# Binding a Mixed Strand-and-Helix Face on a Flavobacterial Oxidoreductase

The target is a Gfo/Idh/MocA family oxidoreductase from Flavobacteriaceae; the chain shown may be one domain of it. The site poses a mixed chemical problem. Nonpolar side chains and exposed strand backbone sit in the middle, while lysines, acids and a histidine surround them on helices and loops. A binder must cover the greasy part, satisfy the backbone and place its charges sensibly, all at once.

The structures here are models, and every "stronger" or "weaker" reflects a computed interface prediction, not a measured affinity. Whether any of these designs binds in reality is unknown.

Target sequence: MKTIKWGIIGLGKIANKFAQDIQVVDNCQLYAVASRHQEKANSFAKLHNATKAYGNYEDLITDPNIDAVYIATPHSFHKEYSILCLNHKKAVLCEKP

Starting binder, an 84-residue minibinder: QKKPKKKLSSSGRKISLMAEKIQEIKETGKPPSDKEYEKAQKEISKLGGYVVPYDPNEKEEKSPKKYEKAEKLYEKFQKKFYNQ

Predicted starting complex, target first:
């Protein structure tokens, strides 16, 4: 059984909860996090032990090591980033509006 | 020797459920059926989220037609489960 590698885009309060919960799920790893600001991504990655920190969402979404993406951006961006993830064969989890 | 599963929060259950489905898809090469996806979506919806399914056998394409296909898939699930 291989580890499922997760990415998070949008690094607000809801993303912190999700990042914590990934830590306690067997066979899951928080692999990457992305923000529009590199410093925010770096700090979030350090806090949650993510392997990669990206300063934009596209670099995370195109990373071939990532299996699934949690979209925690404002709802207006969910469609665009969901479609981009699907184009890169990634499973997508969104928060309900 | 099997270890007992950890007790999970509602968010952890969403993650675990998705991880199991992704692993199954990777091992079998089969996309989830509409019924399997609907079951997973109902569970995740109770936890405040939704899943957008993907087809692991779909070839990568760098053209606008690939975006159109992904957009149709996204809209199908939005209308079926969220009507937005």
């Amino acid at each position: 059984m291989k580890t499922i590698k997760w990415g998070i885009i949008g690094l607000g309060k809801i993303a912190n909860k999700f990042a914590q919960d990934i830590q306690v799920v067997d066979n899951c790893q928080l692999y990457a996090v992305a923000s529009r600001h590199q410093e925010k991504a770096n700090s979030f990655a350090k806090l949650h032990n993510a392997t990669k920190a990206y300063g934009n969402y596209e670099d995370l979404i195109t990373d071939p090591n990532i299996d699934a993406v949690y979209i925690a951006t404002p709802h207006s961006f969910h469609k665009e980033y969901s479609i981009l993830c699907l184009n890169h064969k990634k499973a997508v989890l969104c928060e309900k509006p | 020797q099997k270890k007992p599963k950890k007790k999970l929060s509602s968010s952890g259950r969403k993650i675990s459920l998705m991880a199991e489905k992704i692993q199954e898809i990777k091992e079998t090469g089969k996309p989830p059926s509409d019924k399997e996806y609907e079951k997973a979506q109902k569970e995740i919806s109770k936890l405040g989220g939704y899943v957008v399914p993907y087809d692991p056998n779909e070839k990568e394409e760098k053209s606008p037609k690939k975006y159109e296909k992904a957009e149709k898939l996204y809209e199908k699930f939005q209308k079926k489960f969220y009507n937005q």

Each mutant below is built on the incumbent, the best design so far, and compared with it. The starting binder is the first incumbent.

## 1. K3L

Following K3L, the complex with the target is predicted to be more stable, and the mutant becomes the incumbent. Binder Lys3 lies in the N-terminal loop and has no steady partner. Leu3 packs on target Val24 and pairs with it backbone to backbone. Binder Lys2 also gains contacts with target Gln23, Val24 and Val25. A nonpolar side chain probably suits the valine better than a charged one.

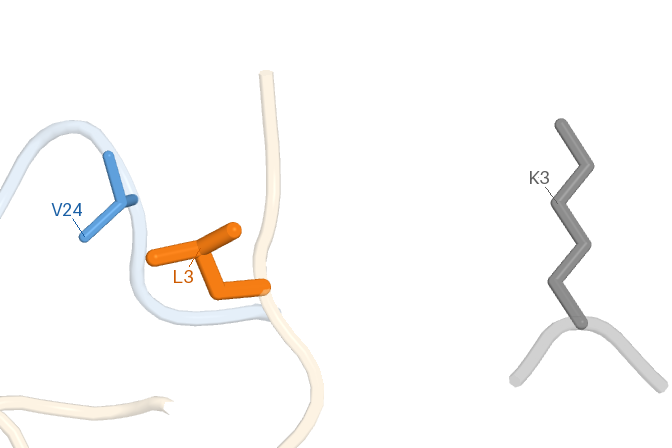
Close-up of K3L, with the old side chain gray, the new one orange and target residue Val24 blue; the old binder is laid onto the new pose. Dashes in these pictures mark polar contacts in a single prediction; only those that persist from model to model count as bonds in the text.

## 2. S11I, D34E and F77L

Bearing the S11I, D34E and F77L substitutions, the binder is predicted to bind the target more strongly, and this mutant takes over as the incumbent. Binder Ser11, on helix 1, hydrogen-bonds to target Asp21. Ile11 gives that up and packs on target Lys17, Phe18 and Asp21. Positions 34 and 77 touch nothing steadily before or after. Greasy contact with Phe18 may explain the gain, though the three mutations are not separated.

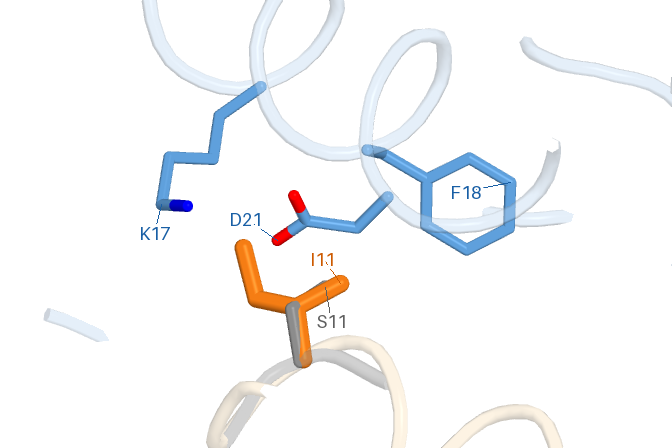
Close-up of S11I, with target residues Lys17, Phe18 and Asp21.

## 3. S16R and Y74F

Where S16R and Y74F are made, this binder's predicted affinity slips a long way, so the incumbent stays. Binder Tyr74, on helix 3, packs on target Lys79, Ser82, Ile83 and Leu86; Phe74 keeps only Lys79 and Ser82. Position 16, on helix 1, grazes target Val25 either way. The strand-like backbone pairing of binder Gly48 and Tyr50 with target Cys94 and Val92 also disappears. The loss of the tyrosine hydroxyl may matter, but the pair hides each mutation's share.

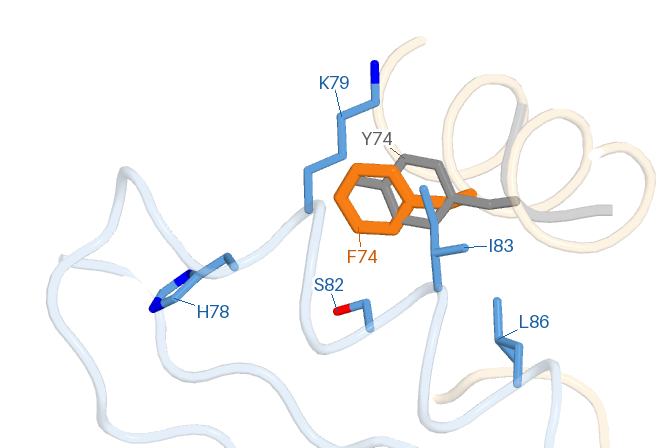
Close-up of Y74F, with target residues His78, Lys79, Ser82, Ile83 and Leu86.

## 4. L73P

The thing to know about L73P is that it is predicted to weaken the interaction with the target; the incumbent stays. Binder Leu73 sits on helix 3 and makes only slight contact with target Leu86, which Pro73 loses. Elsewhere, binder Glu58 loses its salt bridge with target Lys89, and Tyr50 loses packing on Ser82 and Val92. Proline generally disrupts helices, so the damage may come through the binder's own fold.

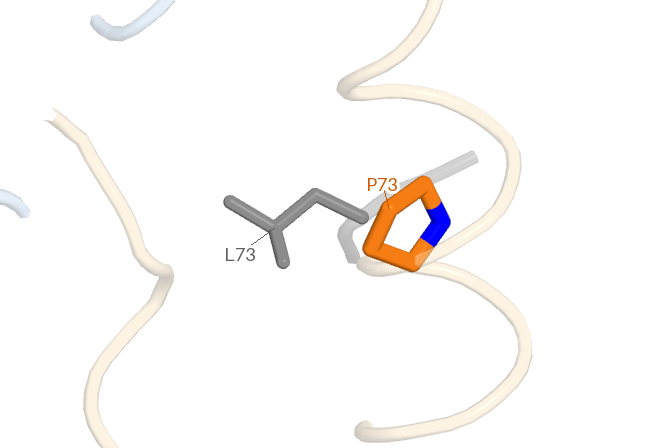
Close-up of L73P, with the old binder laid onto the new pose and no target residue close enough to be drawn.

## 5. E58Q

With E58Q applied, binding to the target is presumably reduced, and the incumbent is kept. Binder Glu58, in the loop before helix 3, forms a salt bridge with target Lys89. Gln58 is similar in size but neutral, and keeps only a hydrogen bond from its own backbone to that lysine. Losing the negative charge is the likely cost, which extra contacts by binder Lys2, Leu3 and Met18 do not repay.

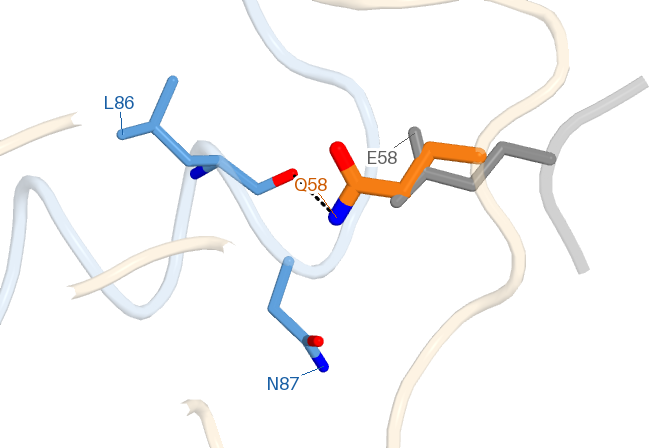
Close-up of E58Q, with the old binder laid onto the new pose and target residues Leu86 and Asn87.

## 6. L8M

L8M likely leaves complex formation unaffected, and the incumbent is not replaced. Binder Leu8, in the N-terminal loop, makes only slight contact with target Val24 and Val25, and Met8 makes none that is steady. Both side chains are nonpolar, and with so little contact to begin with, there is probably little to lose.

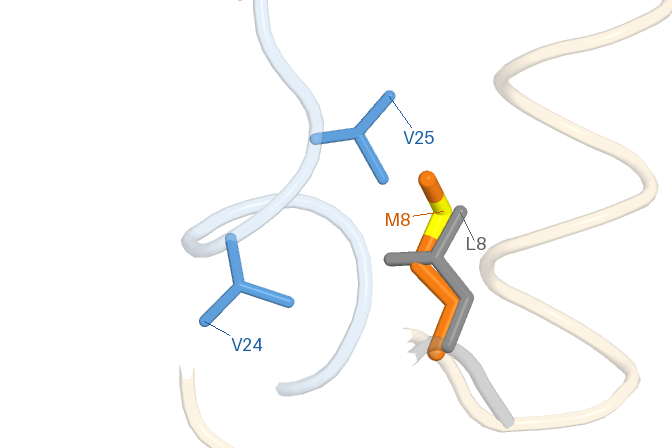
Close-up of L8M, with target residues Val24 and Val25.

## 7. Q23L and E61Y

Following Q23L and E61Y, the complex with the target is predicted to be less stable, so the incumbent stays. Binder Gln23, on helix 1, hydrogen-bonds to the backbone of target Lys2 and packs on Ile4. Leu23 loses the hydrogen bond but packs on Lys2, Ile4 and Asn27. Tyr61, in a loop, newly packs on target Leu86 and Asn87. The pose shifts, and the backbone pairing of binder Gly48 and Tyr50 is lost. Added packing evidently does not compensate, and the two mutations cannot be told apart.

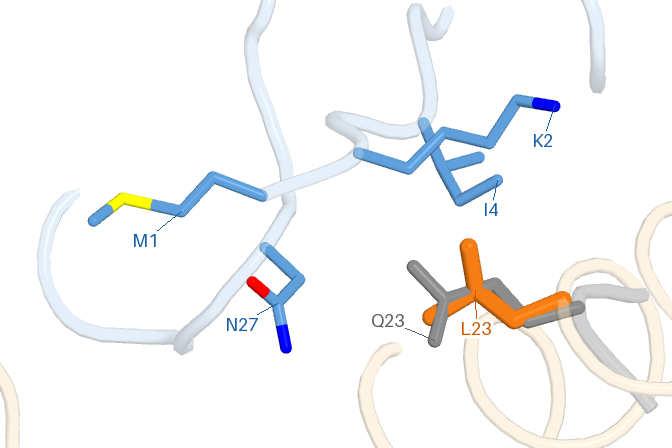
Close-up of Q23L, with target residues Met1, Lys2, Ile4 and Asn27.

## 8. E58D

Bearing the E58D substitution, the binder is predicted to bind the target with unchanged strength; the incumbent remains. Asp58 is one carbon shorter than Glu58 but keeps the salt bridge with target Lys89. Set beside the neutral Gln58, this suggests that the negative charge counts for more than side-chain length.

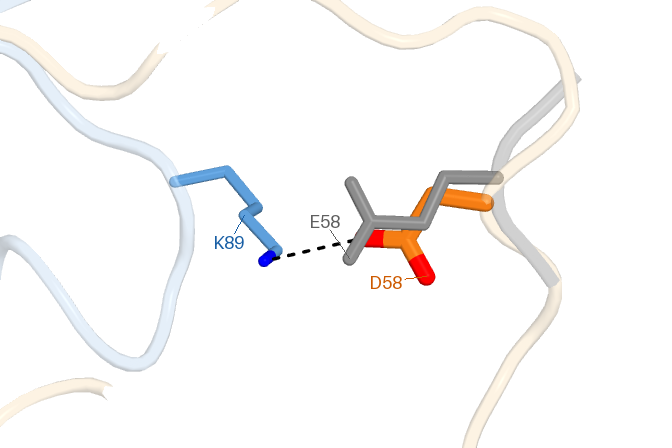
Close-up of E58D, with target residue Lys89.

## 9. S16G and M18Y

Where S16G and M18Y are made, this binder's predicted affinity drops steeply, and the incumbent stays. Binder Met18, on helix 1, packs on target Trp6 and Leu93. Tyr18 loses both and packs on Ala91 instead. Gly16 still only grazes target Val25. The pose shifts and the binder's Tyr50 now pairs with target Cys94 rather than Val92. A bulky, rigid ring may fit poorly at position 18, although glycine can also loosen a helix.

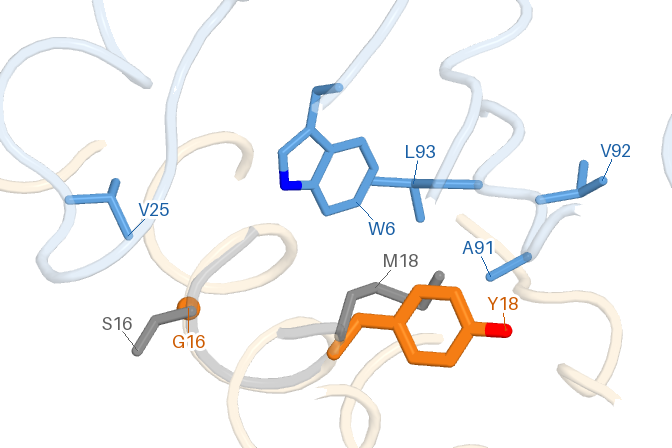
Close-up of M18Y and S16G, with target residues Trp6, Val25, Ala91, Val92 and Leu93.

## 10. A70L

The thing to know about A70L is that it is predicted to weaken the interaction with the target, leaving the incumbent in place. Binder Ala70, on helix 3, packs on target Leu86 and Asn87; Leu70 packs on Ile83 and Leu86. Binder Glu58 loses its salt bridge with Lys89, and Tyr50 and Tyr74 each lose a packing contact. The larger side chain may be crowding its neighbors.

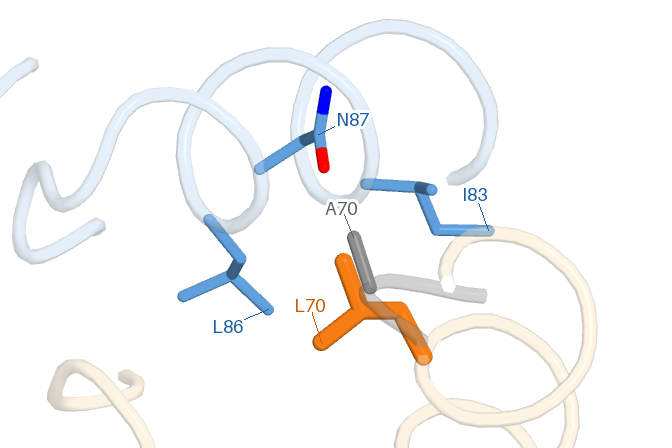
Close-up of A70L, with target residues Ile83, Leu86 and Asn87.

## 11. L47F

With L47F applied, binding to the target is presumably maintained, and the incumbent holds. Binder Leu47, at the end of helix 2, lightly touches target Leu93 and Cys94, while Phe47 packs on Leu93. Binder Met18 loses its own contact with Leu93 as this happens. One nonpolar group probably stands in for another.

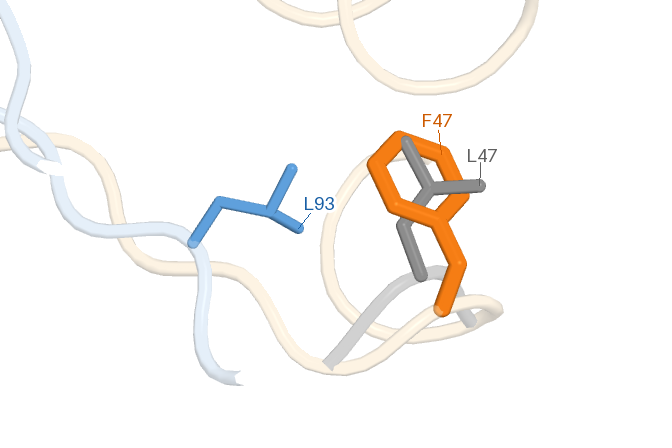
Close-up of L47F, with target residue Leu93.

## 12. Q23L and E58S

Q23L and E58S together likely disfavor complex formation, so the incumbent stays. Leu23 again trades the hydrogen bond to target Lys2 for packing on Lys2, Ile4 and Asn27. Ser58 loses the salt bridge with target Lys89, keeping a hydrogen bond from its backbone. The backbone pairing of Gly48 and Tyr50 is lost too. The missing charge at position 58 is a plausible contributor, but the pair leaves each share open.

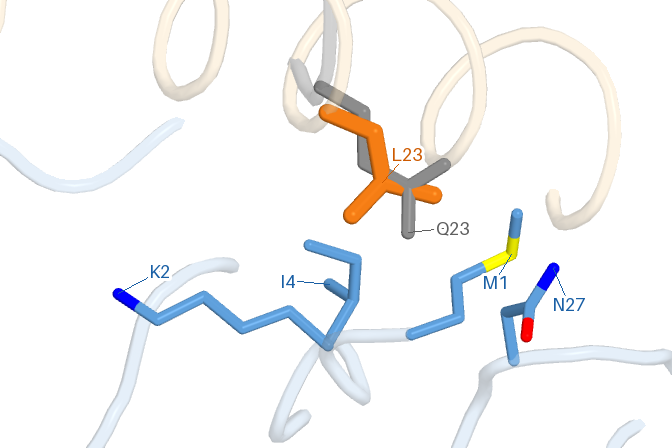
Close-up of Q23L, with target residues Met1, Lys2, Ile4 and Asn27.

## 13. V52G and E60D

Following V52G and E60D, the complex with the target is predicted to be more stable, and this mutant becomes the incumbent. Both positions are in the loops between helices 2 and 3. Binder Val52 packs on target Leu86 and Lys89, and Gly52 gives most of that up. Glu60 has no steady partner, whereas Asp60 hydrogen-bonds to target His88 and packs on it. Binder Lys2 and Leu3 also gain contacts around Val24. The new polar contact at His88 may drive the gain, but the mutations came together.

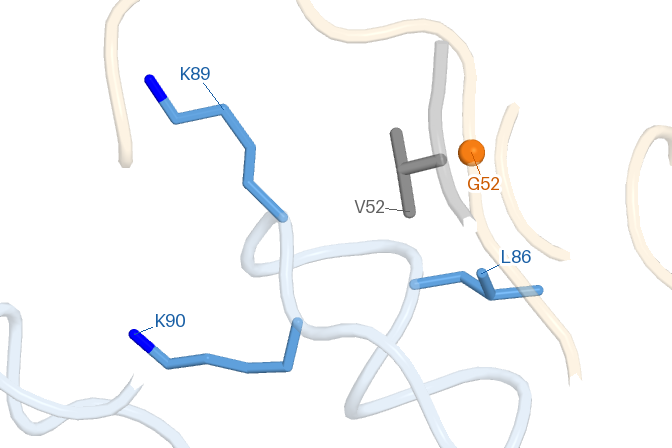
Close-up of V52G, with target residues Leu86, Lys89 and Lys90.

## 14. S9E and M18V

Bearing the S9E and M18V substitutions, the binder is predicted to bind the target far less strongly; the incumbent stays. Binder Ser9 hydrogen-bonds to target Asp21, and Glu9 makes no steady contact, perhaps because two negative charges repel. Met18 packs on target Trp6, Ala91, Val92 and Leu93, but the shorter Val18 reaches only Trp6. Either change could contribute.

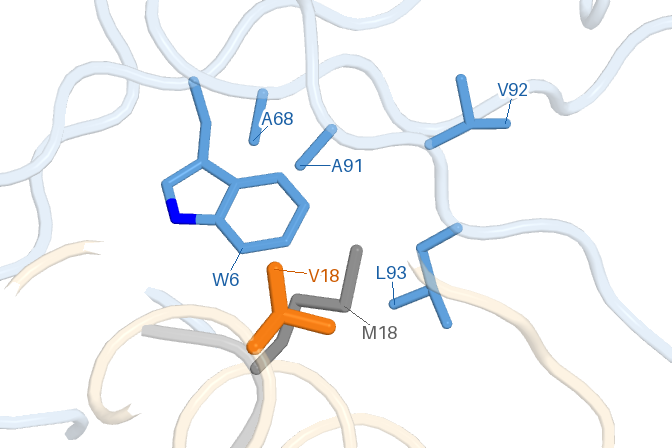
Close-up of M18V, with target residues Trp6, Ala68, Ala91, Val92 and Leu93.

## 15. L3A and K66I

Where L3A and K66I are made, this binder's predicted affinity falls sharply, and the incumbent is retained. Ala3 loses both the packing and the backbone pairing that Leu3 has with target Val24. Binder Lys66, on helix 3, hydrogen-bonds to the backbone of target Asn87; Ile66 cannot replace that polar contact. Asp60 also loses His88. The shares remain unresolved.

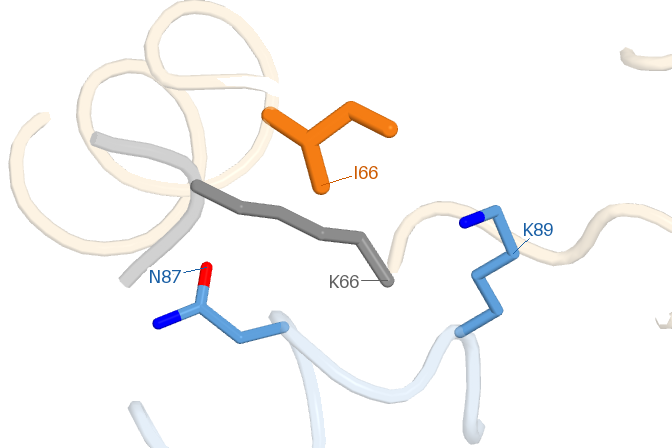
Close-up of K66I, with the old binder laid onto the new pose and target residues Asn87 and Lys89.

## 16. M18A

The thing to know about M18A is that it is predicted to weaken the interaction with the target greatly; the incumbent stays. Ala18 keeps Trp6 but loses target Ala91, Val92 and Leu93. The backbone pairing of binder Gly48 and Tyr50 goes as well. With no other mutation present, the loss traces to position 18, where alanine is probably too small to fill the space.

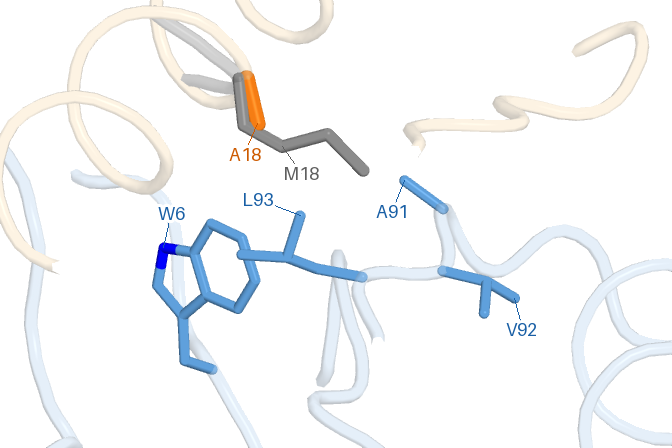
Close-up of M18A, with target residues Trp6, Ala91, Val92 and Leu93.

## 17. V51P and E58K

With V51P and E58K applied, binding to the target is presumably much reduced, and the incumbent stands. Binder Val51, in the strand-pairing loop, packs on target Ala91, and Pro51 does not. Lys58 loses the backbone hydrogen bond to target Lys89, and its positive charge likely repels that lysine. The pose shifts, so the two effects cannot be separated.

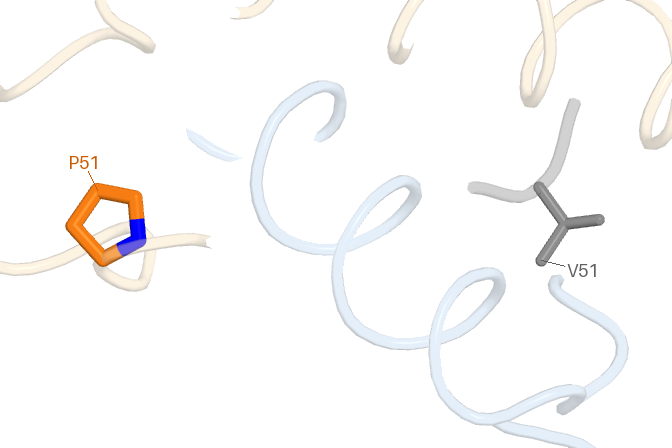
Close-up of V51P, with the old binder laid onto the new pose and no target residue close enough to be drawn.

## 18. S16D and M18W

S16D and M18W together likely disfavor complex formation strongly, so the incumbent is unchanged. Trp18 packs on target Trp6 and Ala91 and hydrogen-bonds to the backbone of Val92, but loses packing on Val92 and Leu93. Asp16 packs on target Val25, an awkward partner for a charge. Trp18 may be too bulky here, though Asp16 may share the blame.

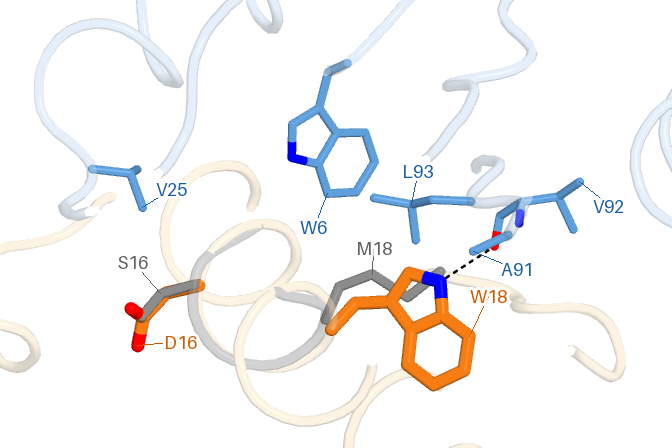
Close-up of M18W and S16D, with target residues Trp6, Val25, Ala91, Val92 and Leu93.

## The final design

The best design is the mutant from section 13, carrying K3L, S11I, D34E, F77L, V52G and E60D. It is predicted to bind far better than the starting binder.

Final binder sequence: QKLPKKKLSSIGRKISLMAEKIQEIKETGKPPSEKEYEKAQKEISKLGGYVGPYDPNEKDEKSPKKYEKAEKLYEKLQKKFYNQ

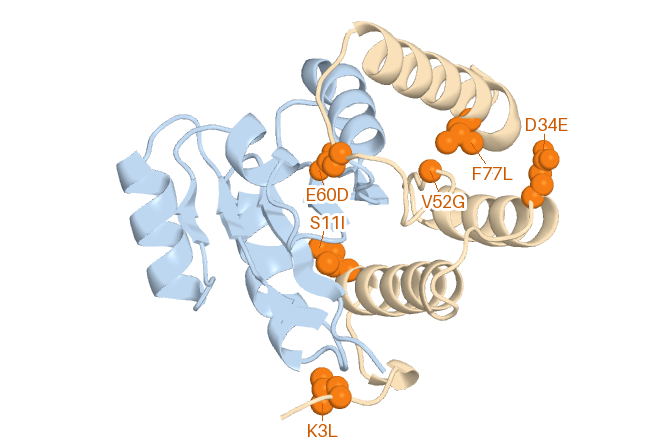
The whole final complex, with the target pale blue, the binder pale orange and the side chains that differ from the start as orange spheres.

## What this target wants from a binder

The predictions favor a nonpolar center on helix 1. Position 18 wants methionine, facing target Trp6, Ala91, Val92 and Leu93: alanine alone is far worse, and valine, tyrosine and tryptophan fare just as badly in company. Ile11 against Phe18 and Leu3 against Val24 appear to extend this greasy contact, with the evidence for Leu3 the cleaner of the two.

The strand edge wants backbone pairing from binder Gly48 and Tyr50. It is often lost in weaker mutants, though whether as cause or consequence is unclear.

Around the rim, polarity and charge matter. Position 58 favors an acid near target Lys89; aspartate serves as well as glutamate, while glutamine is worse. Asp60 near His88, Lys66 at the backbone of Asn87 and Gln23 at the backbone of Lys2 look useful, but each was tested only alongside other mutations. On helix 3, small Ala70 is preferred to leucine, and Tyr74 is probably best left alone.

What to avoid is proline in helix 3, and probably in the pairing loop; a positive charge facing Lys89; and probably a negative one facing Asp21. More contact is not automatically better: several mutants gain packing and are still predicted to bind less well.